User: The most distinctive residue at this site is a tryptophan on a strand of the target, with greasy helices on one side and a loop on the other. The target is a PAS domain-containing protein from Opitutae, and the sequence may be only one domain of it. The binder is a minibinder of 64 residues. What does the binder do around that tryptophan?
Target: MLSELLATRAALYVAGTMPAADRDVFELVLEFQPELRAEVADLSQVAAALALTDPRPAAAPPSDLKTRILSSLGTRPAPNPSAAMVVTDPQGRVEWLNPAFSAMCGFSLPELVGLKPGQVLQGPKTDPAAVQRIRNALTERRSVCETLVNYHKNGTAYVAEIEITPVLDDDRAPLWFVARERRLA
Starting binder: MSLSSLKARKLFFELGLEFWEMVYAAYVAQGKKDEAKEALDTVKIIEKQIADVEKEIAEAEANS

Here is the predicted structure of the unmutated complex.
């Protein structure tokens, strides 16, 4: 269940009155939190219904408008299970991660905060060329997608597909790097 | 870091805090004690992140 503060933020987002920087942060959080995504979808449905009744007279809404709204909702993707995700500061140090990331690697946020994920997760089978391509992309503030071997806290190797995306401020300086990870084997 | 960027970072941590507080409450309700403890430890980390960014904001406002 969403808190009152978070629900207020969701309402501002749906209404389109959220400042641009706040909207970018909120969209990042939506990616991590399927319960929040569902609440935003519900608010979007209510906002669309209110728009049908807002400034026009009390006449019934046009039938094709209701049909268009319902068709739009029917094509909206269902909330997906959370991908494994970790968020770092501009220096690549962990600031946040989700439960799916913890389940994949076996480490918790208290164990990883302030550390670079590669220093903890990489090991003997990790391809150094893939690691270098990641480093180069982050230095250049570019998105990158790589497949590499990581190691679970218990020592078990696994193959991860890792997509990293920079989040930049108005001056194009990085605020965060966001990694989305999927276990392949 | 600019004042606007610091405020964006604070907002991110505040939303993360609310998320993990909900995760904590859910694990407590389910009787999942180990998961609840990890969620609470995460809440405490984010509370410190918020305190740190609030200090940076105060410093930036004092120097502007």
């Amino acid at each position: 269940m969403l808190s009152e503060l978070l629900a207020t933020r969701a309402a501002l987002y749906v209404a389109g009155t959220m400042p641009a920087a706040d909207r970018d942060v909120f969209e990042l959080v939506l990616e991590f939190q399927p319960e929040l995504r569902a609440e935003v979808a519900d608010l979007s449905q209510v906002a669309a219904a209110l728009a049908l009744t807002d400034p026009r007279p009390a006449a019934a809404p046009p039938s094709d408008l209701k049909t268009r709204i319902l068709s739009s909702l029917g094509t909206r993707p269902a909330p997906n299970p959370s991908a494994a995700m970790v968020v770092t500061d501009p220096q690549g140090r962990v600031e946040w991660l989700n439960p799916a990331f913890s389940a994949m690697c076996g480490f918790s946020l208290p164990e990883l905060v302030g550390l670079k994920p590669g220093q903890v997760l990489q090991g003997p089978k990790t391809d150094p060329a893939a690691v270098q391509r990641i480093r180069n992309a982050l230095t250049e503030r570019r998105s990158v997608c790589e497949t590499l071997v990581n190691y679970h806290k218990n020592g078990t190797a696994y193959v991860a597909e890792i997509e990293i995306t920079p989040v930049l401020d108005d001056d194009r300086a990085p605020l965060w790097f966001v990694a989305r990870e999927r276990r392949l084997a | 870091m600019s004042l606007s960027s610091l405020k964006a970072r604070k907002l991110f941590f505040e939303l993360g805090l609310e998320f993990w507080e909900m995760v904590y409450a859910a694990y407590v309700a389910q009787g999942k004690k180990d998961e609840a403890k990890e969620a609470l430890d995460t809440v405490k980390i984010i509370e410190k992140q918020i305190a740190d960014v609030e200090k940076e904001i105060a410093e930036a406002e004092a120097n502007s």

Advisor: That tryptophan is the target's Trp96, and the binder's first helix covers it with Phe12, Phe19 and Trp20. Phe12 also reaches the target's Val25, Leu28, Val29, Phe32, Val87 and Trp176. Nearby, the binder's Arg9 forms a salt bridge with the target's Glu95. The second helix adds Thr42 and Ile45 against the loop side, around Leu109, and Gln49, whose side chain hydrogen-bonds to the backbone of Glu95. The structures are computed, and every effect on binding comes from a prediction model's scoring of the interface, not from a measurement.

User: Start with valine 23 to isoleucine, on the first helix. Val23 has no steady contact with the target. Does a slightly larger side chain help?

Advisor: Predicted affinity stays about the same, so the starting design remains the best design so far. Ile23 finds no steady contact either. The pose shifts, and the binder loses Leu15's packing on the target's Leu6, Glu18's hydrogen bond to Ser3 and Met22's packing on Leu2. The contacts don't show what offsets those losses.

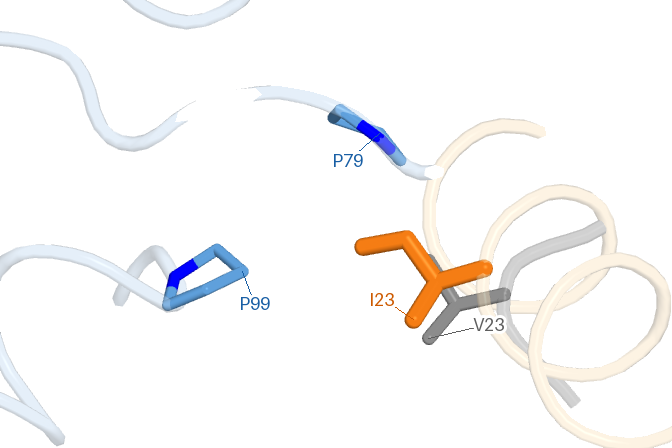
Valine 23 to isoleucine near the target's Pro79 and Pro99, with the old side chain gray, the new one orange and the target's residues blue. Dashes in these pictures mark polar contacts in a single prediction; the text follows the consensus of the predictions, so the two can differ.

User: Next, aspartate 41 to asparagine, on the second helix. Asp41 only grazes the target's Pro110. Does its charge matter?

Advisor: Predicted affinity decreases, and the mutation is not kept. The model settles on no reliable placement for this variant, so Asn41's contacts can't be read. The mutation removes a negative charge at nearly constant size, but Asp41's slight contact doesn't explain the result.

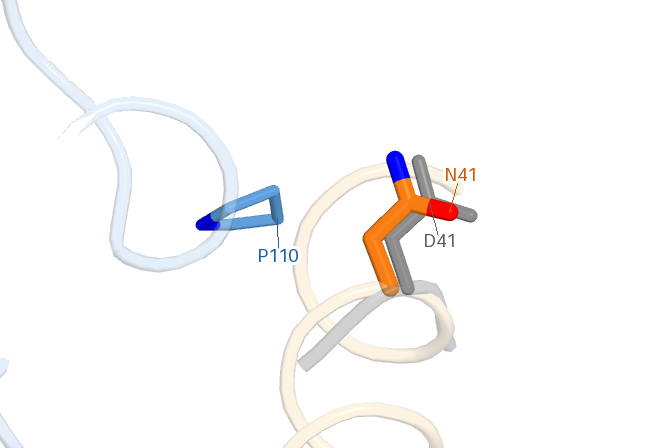
Aspartate 41 to asparagine, laid onto the earlier design's pose, beside the target's Pro110.

User: Now a double variant: phenylalanine 12 to glutamine and phenylalanine 13 to leucine. Phe12 fills the greasy pocket you described, and Phe13 lies against the target's Glu95. What happens?

Advisor: For this pair, predicted affinity decreases, and the best design so far is unchanged. No dependable pose emerges. A likely reason is that glutamine is polar where Phe12 was surrounded by greasy side chains, though the pair can't separate that from the change at 13.

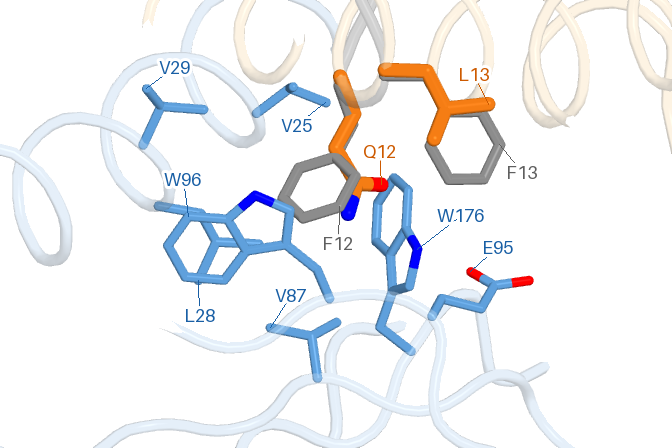
Phenylalanine 12 to glutamine and phenylalanine 13 to leucine, laid onto the earlier pose, near the target's Val25, Leu28, Val29, Val87, Glu95, Trp96 and Trp176.

User: What if position 12 stays greasy? This variant has phenylalanine 12 to isoleucine, plus isoleucine 46 to tryptophan on the second helix, where Ile46 just brushes the target's Trp96.

Advisor: It is set aside too: predicted affinity decreases. The model again gives no trustworthy placement. Isoleucine is greasy but has no aromatic ring to set against the target's tryptophans, which may matter. The bulky Trp46 could equally be at fault.

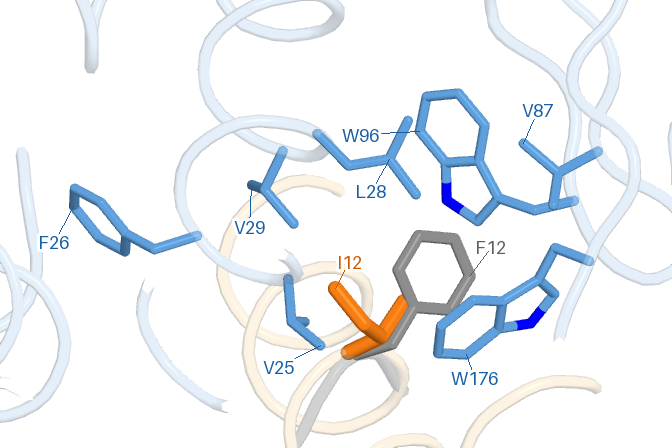
Phenylalanine 12 to isoleucine, laid onto the earlier pose, among the target's Val25, Phe26, Leu28, Val29, Val87, Trp96 and Trp176.

User: Valine 23 to isoleucine returns, now with alanine 26 to serine and isoleucine 45 to valine. Val23 and Ala26 have no steady contact, while Ile45 packs against the target's Leu109, Pro110 and Val113. Does the combination behave differently?

Advisor: Very differently: predicted affinity increases sharply, and this triple variant becomes the best design so far. Ile23 now packs on the target's Pro99, Val45 keeps all three of Ile45's contacts, and Ser26 touches nothing. Trp20 gains packing on Leu97 and a side-chain hydrogen bond to its backbone, while Leu15 loses Leu6. The new contacts around Trp20 and Ile23 may account for the gain, but no single mutation can claim it.

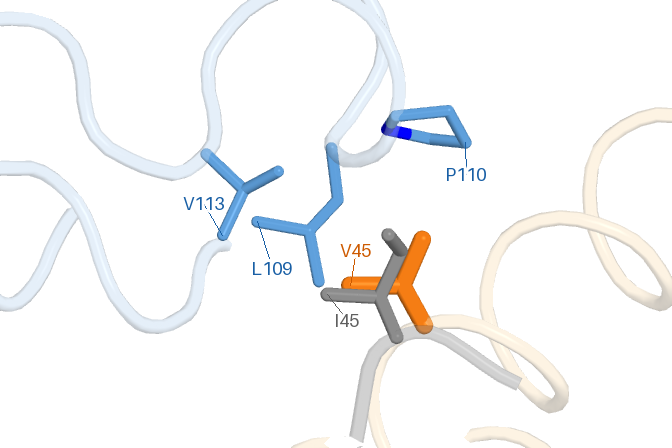
Isoleucine 45 to valine against the target's Leu109, Pro110 and Val113.

User: Take phenylalanine 19 to leucine on that design. Phe19 packs on the target's Gln33, Trp96 and Pro99. Is leucine enough?

Advisor: Not by the model's reckoning. Predicted affinity decreases, and Phe19 stays. Leu19 still meets Gln33 and Trp96 and adds Leu6, but it loses Pro99, while the binder's Met22 picks up the target's Met1. Leucine is smaller and lacks a ring, which probably weakens the cover over this patch.

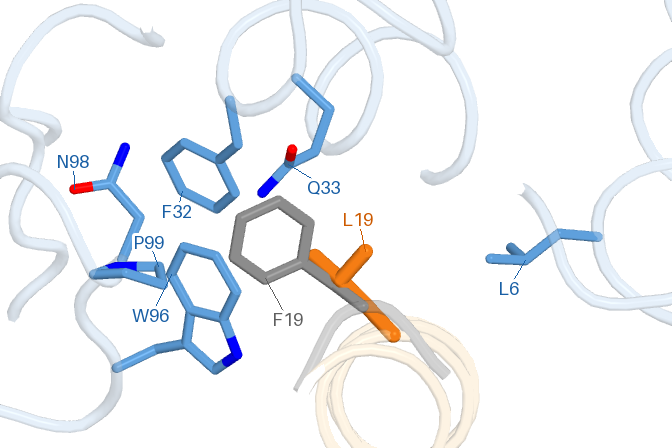
Phenylalanine 19 to leucine near the target's Leu6, Phe32, Gln33, Trp96, Asn98 and Pro99.

User: Two aromatic positions change together here: phenylalanine 12 to leucine and tryptophan 20 to phenylalanine. Phe12 packs on the target's Val25, Val87, Trp96 and Trp176. Trp20 packs on Trp96, Leu97, Asn98 and Pro99 and hydrogen-bonds to the backbone of Leu97.

Advisor: A sharp drop follows: predicted affinity decreases by a large margin, and neither mutation is carried forward. The new contacts can't be read with confidence. Phenylalanine's side chain can't hydrogen-bond as tryptophan's can, so losing the link to Leu97 is one plausible cause, but the leucine at 12 changes at the same time.

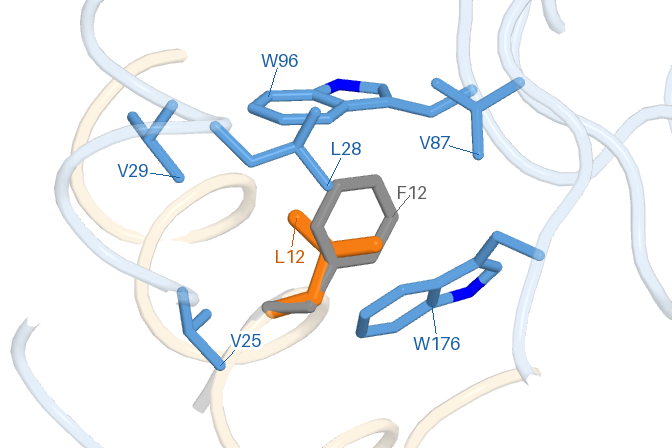
Phenylalanine 12 to leucine near the target's Val25, Leu28, Val29, Val87, Trp96 and Trp176.

User: This one is a triple: glutamate 18 to leucine, tryptophan 20 to leucine and valine 45 to tryptophan. Glu18 hydrogen-bonds to the target's Ser3 and packs on Leu6, Trp20 has the contacts just listed, and Val45 sits on Leu109, Pro110 and Val113.

Advisor: Predicted affinity decreases sharply, leaving the best design so far in place. No reliable pose shows where the new side chains go. Leucine can't replace the hydrogen bonds of Glu18 or Trp20, which may explain part of the loss. The share due to Trp45 is unknown.

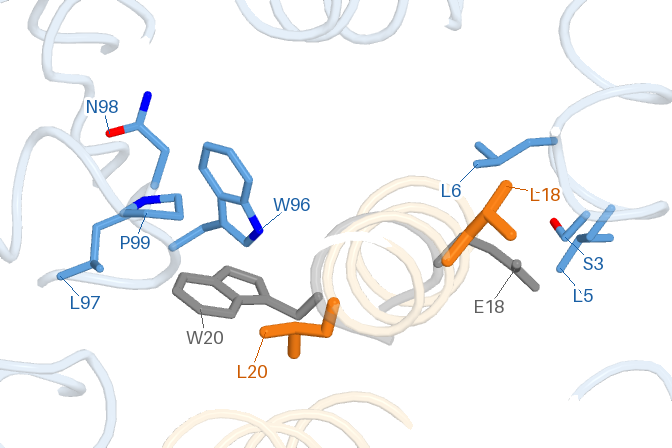
Glutamate 18 to leucine and tryptophan 20 to leucine, laid onto the earlier pose, near the target's Ser3, Leu5, Leu6, Trp96, Leu97, Asn98 and Pro99.

User: Smaller side chains next: isoleucine 23 to alanine and valine 45 to threonine. Ile23 packs on the target's Pro99, and Val45 on Leu109, Pro110 and Val113.

Advisor: With both in place, predicted affinity decreases sharply, and the pair is dropped. The model is unsure of the pose. Both mutations give up greasy surface, alanine by being small and threonine by being more polar, and that probably hurts. Which one matters more can't be told.

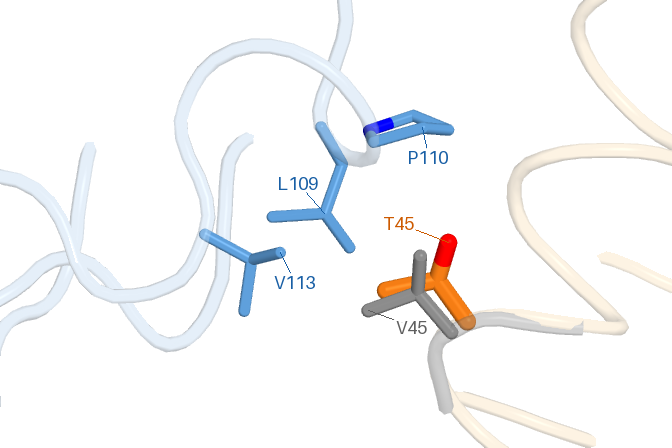
Valine 45 to threonine beside the target's Leu109, Pro110 and Val113.

User: Now alanine 8 to tyrosine, leucine 11 to arginine and phenylalanine 12 to valine. Ala8 only skims the target's Trp176, Leu11 packs on the target's Arg9 and Asp22, and Phe12 holds its usual pocket.

Advisor: Predicted affinity falls far, so the earlier residues remain. Tyr8 does gain packing on the target's Leu175 and Trp176, but Arg11 has no steady contact and Val12 keeps only Trp176. The pose shifts: the binder's Met1 and Arg9 gain contacts with Leu175, while Phe19 loses Trp96 and Pro99, and Trp20 loses its hydrogen bond. Valine is probably too small to fill Phe12's place, though three mutations share the result.

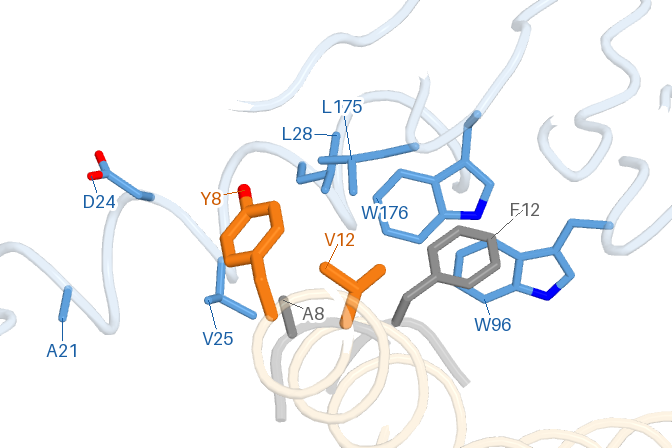
Alanine 8 to tyrosine and phenylalanine 12 to valine near the target's Ala21, Asp24, Val25, Leu28, Trp96, Leu175 and Trp176.

User: Consider phenylalanine 13 to asparagine with glutamate 14 to aspartate. Phe13 packs on the target's Glu95, and Glu14 makes only a marginal contact with the target's Arg9.

Advisor: The pair is rejected, since predicted affinity decreases sharply. Asn13 has no steady contact, and Asp14 is as marginal as Glu14 was. The binder's Arg9 gains a hydrogen bond to the backbone of Leu175 and Ile46 packs on Trp96, but Trp20 loses its hydrogen bond to Leu97 and its packing on Leu97 and Asn98. The smaller, polar Asn13 is a likely contributor, though the pair doesn't isolate it.

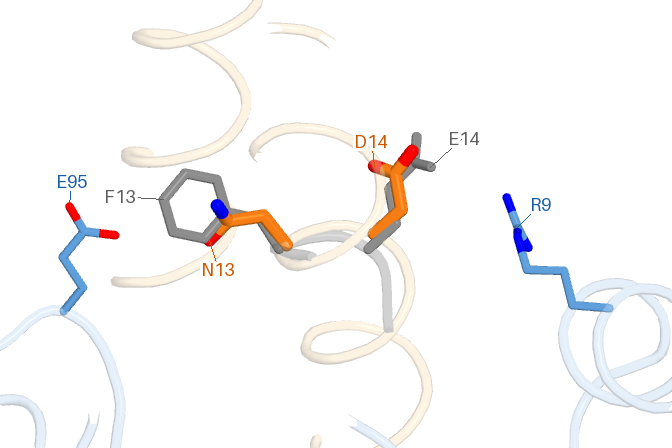
Phenylalanine 13 to asparagine and glutamate 14 to aspartate near the target's Arg9 and Glu95.

User: What about the salt bridge? Here the binder's arginine 9 goes to tyrosine and leucine 15 to arginine. The binder's Arg9 pairs with the target's Glu95 and packs on Trp176, and Leu15 packs on the target's Arg9 and Phe26.

Advisor: Predicted affinity decreases sharply, and both original residues stay. The pose is too uncertain to give new contacts. Charge offers a reason: tyrosine can't form the salt bridge, and Arg15 would bring a positive charge towards the target's own Arg9. The two effects can't be separated.

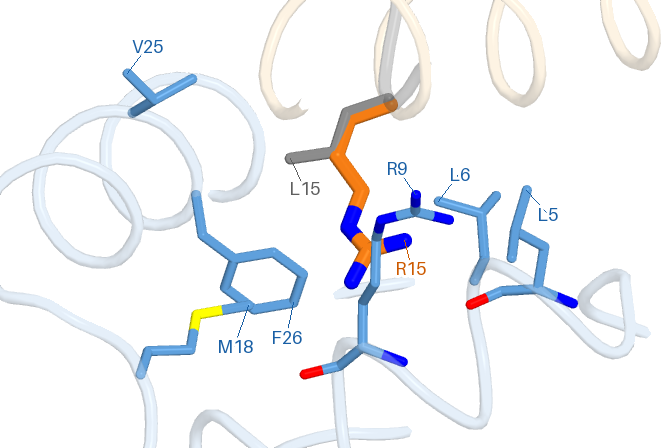
Leucine 15 to arginine, laid onto the earlier pose, near the target's Leu5, Leu6, Arg9, Met18, Val25 and Phe26.

User: A single mutation on the second helix, then: glutamine 49 to valine. The side chain of Gln49 hydrogen-bonds to the backbone of the target's Glu95.

Advisor: Even alone, this one costs a lot: predicted affinity decreases sharply, so Gln49 is retained. No confident placement of Val49 is available. Valine's side chain can't form a hydrogen bond, which is the likeliest reason.

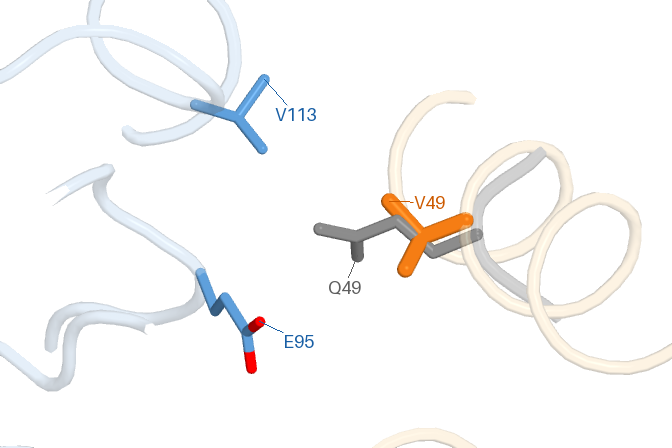
Glutamine 49 to valine near the target's Glu95 and Val113.

User: Next come serine 5 to valine and glutamine 30 to valine. Ser5 hydrogen-bonds to the target's Asp169, while Gln30 has no steady contact.

Advisor: Predicted affinity decreases, and the best design so far keeps both polar residues. Val5 packs on the target's Leu175 but can't hydrogen-bond to Asp169, and Val30 still touches nothing. The lost hydrogen bond is the more visible change, though the mutation at 30 can't be ruled out.

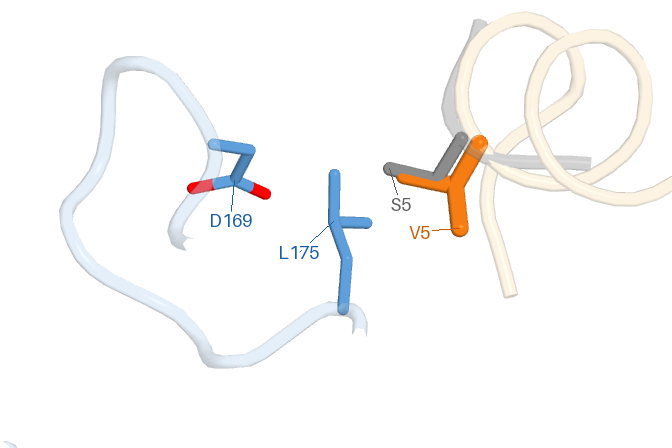
Serine 5 to valine near the target's Asp169 and Leu175.

User: Two positions away from the interface change now: leucine 17 to alanine and serine 26 to alanine. Neither old residue has a steady contact. Can that matter?

Advisor: It seems so. Predicted affinity increases, and the pair is carried forward as the best design so far, with residue 26 back to the alanine it began as. Neither new alanine touches the target steadily, so the contacts don't explain the gain.

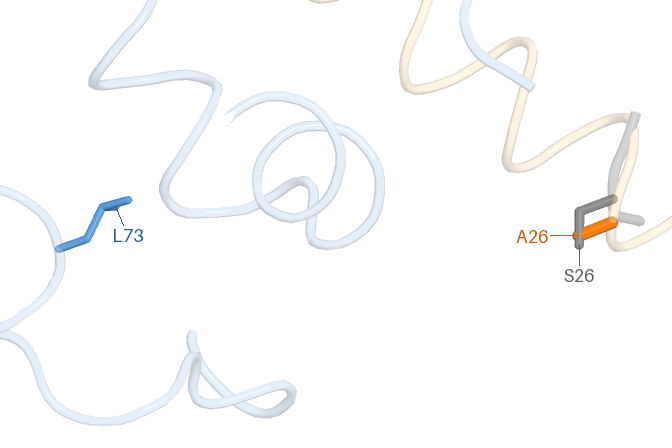
Serine 26 to alanine, with the target's Leu73 nearby.

User: On that design, methionine 22 goes to glutamine. Met22 packs on the target's Glu35. Is a polar side chain better there?

Advisor: The model favors it: predicted affinity increases, and Gln22 joins the best design so far. Its side chain hydrogen-bonds to the backbone of the target's Met1. A polar residue probably suits this edge, next to a charged glutamate and exposed backbone, better than a greasy one.

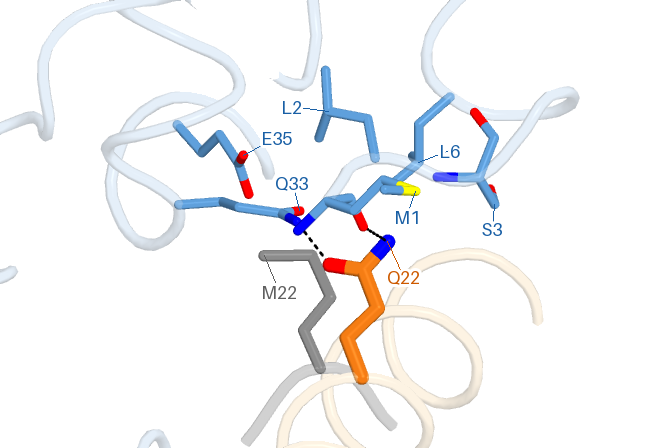
Methionine 22 to glutamine near the target's Met1, Leu2, Ser3, Leu6, Gln33 and Glu35.

User: Then leucine 11 to methionine, phenylalanine 12 to methionine and glutamate 18 to tyrosine. Leu11 packs on the target's Arg9, Asp22 and Val25. Phe12 packs on Val25, Leu28, Val87, Trp96 and Trp176. Glu18 hydrogen-bonds to Ser3 and packs on Ser3 and Leu6.

Advisor: Predicted affinity decreases sharply, and all three are discarded. Met11 packs on the target's Arg9 and Phe26. Met12 keeps Val87, Trp96 and Trp176 and adds Phe32, but loses Val25 and Leu28. Tyr18 keeps only Leu6. Elsewhere, Phe19 loses Phe32, and Trp20 and Ile46 lose Trp96. Methionine has length but no ring, which may be why it replaces Phe12 poorly, though the other two mutations cloud the reading.

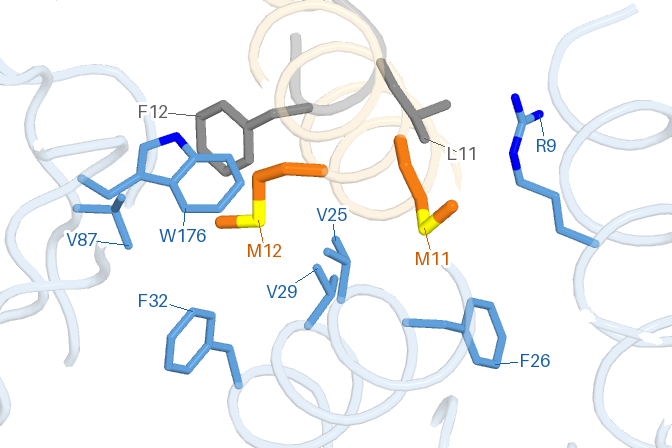
Leucine 11 to methionine and phenylalanine 12 to methionine near the target's Arg9, Val25, Phe26, Val29, Phe32, Val87 and Trp176.

User: Can position 12 be tested by itself? Phenylalanine 12 to leucine is the only mutation here, with the same pocket contacts as before.

Advisor: Yes, and predicted affinity decreases sharply, so Phe12 stays. Leu12 keeps only Trp176 of the old contacts. Phe19 also loses Phe32 and Asn98, and Trp20 loses Trp96. Leucine is greasy but smaller and not aromatic, so it probably leaves the pocket underfilled.

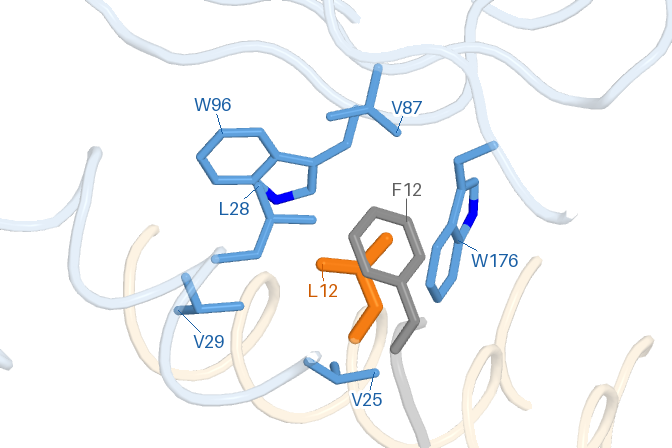
Phenylalanine 12 to leucine near the target's Val25, Leu28, Val29, Val87, Trp96 and Trp176.

User: Which design is best overall, and how does it differ from the start?

Advisor: It is the one that gained glutamine 22. Against the start it carries leucine 17 to alanine, methionine 22 to glutamine, valine 23 to isoleucine and isoleucine 45 to valine. Its predicted affinity is far higher than the starting design's, and its modelled interface is confident. Whether it binds in reality is unknown.
Final binder: MSLSSLKARKLFFELGAEFWEQIYAAYVAQGKKDEAKEALDTVKVIEKQIADVEKEIAEAEANS

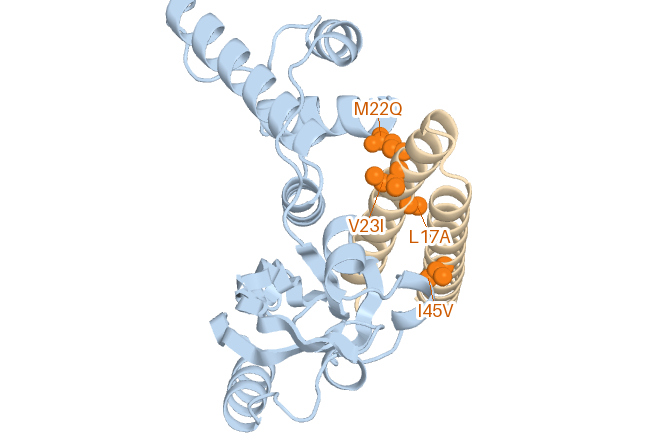
The whole final complex, with the target pale blue, the binder pale orange and the side chains that differ from the start shown as orange spheres.

User: So what does this target want from a binder?

Advisor: The predictions favor an aromatic core on the first helix. Position 12 wants phenylalanine: leucine alone is costly there, and every variant with glutamine, isoleucine, valine or methionine at 12 also does worse. Phe19 is preferred over leucine. Trp20 looks valuable for its packing and its hydrogen bond to Leu97, but it changes only alongside other residues, so that lesson is less certain, as it is for Phe13 over Glu95.

Around the core, polar groups need partners. Gln49 has the clearest case, since valine alone costs a lot. Gln22 is favored over methionine. Arg9 facing the target's Glu95, Glu18 at Ser3 and Ser5 at Asp169 all look worth keeping, though each is tested only in combination. Asp41 is favored over asparagine for reasons the contacts don't show.

On the loop side, position 45 seems to suit a compact greasy residue such as valine, and isoleucine at 23 can reach Pro99, again with the doubt that comes from combined mutations. What to avoid is shrinking or flattening the aromatic core into plain greasy chains, swapping hydrogen-bonding side chains for greasy ones, and placing positive charge near the target's Arg9. Residues that don't touch the target, such as 17 and 26, can still shift the prediction, so they deserve testing too.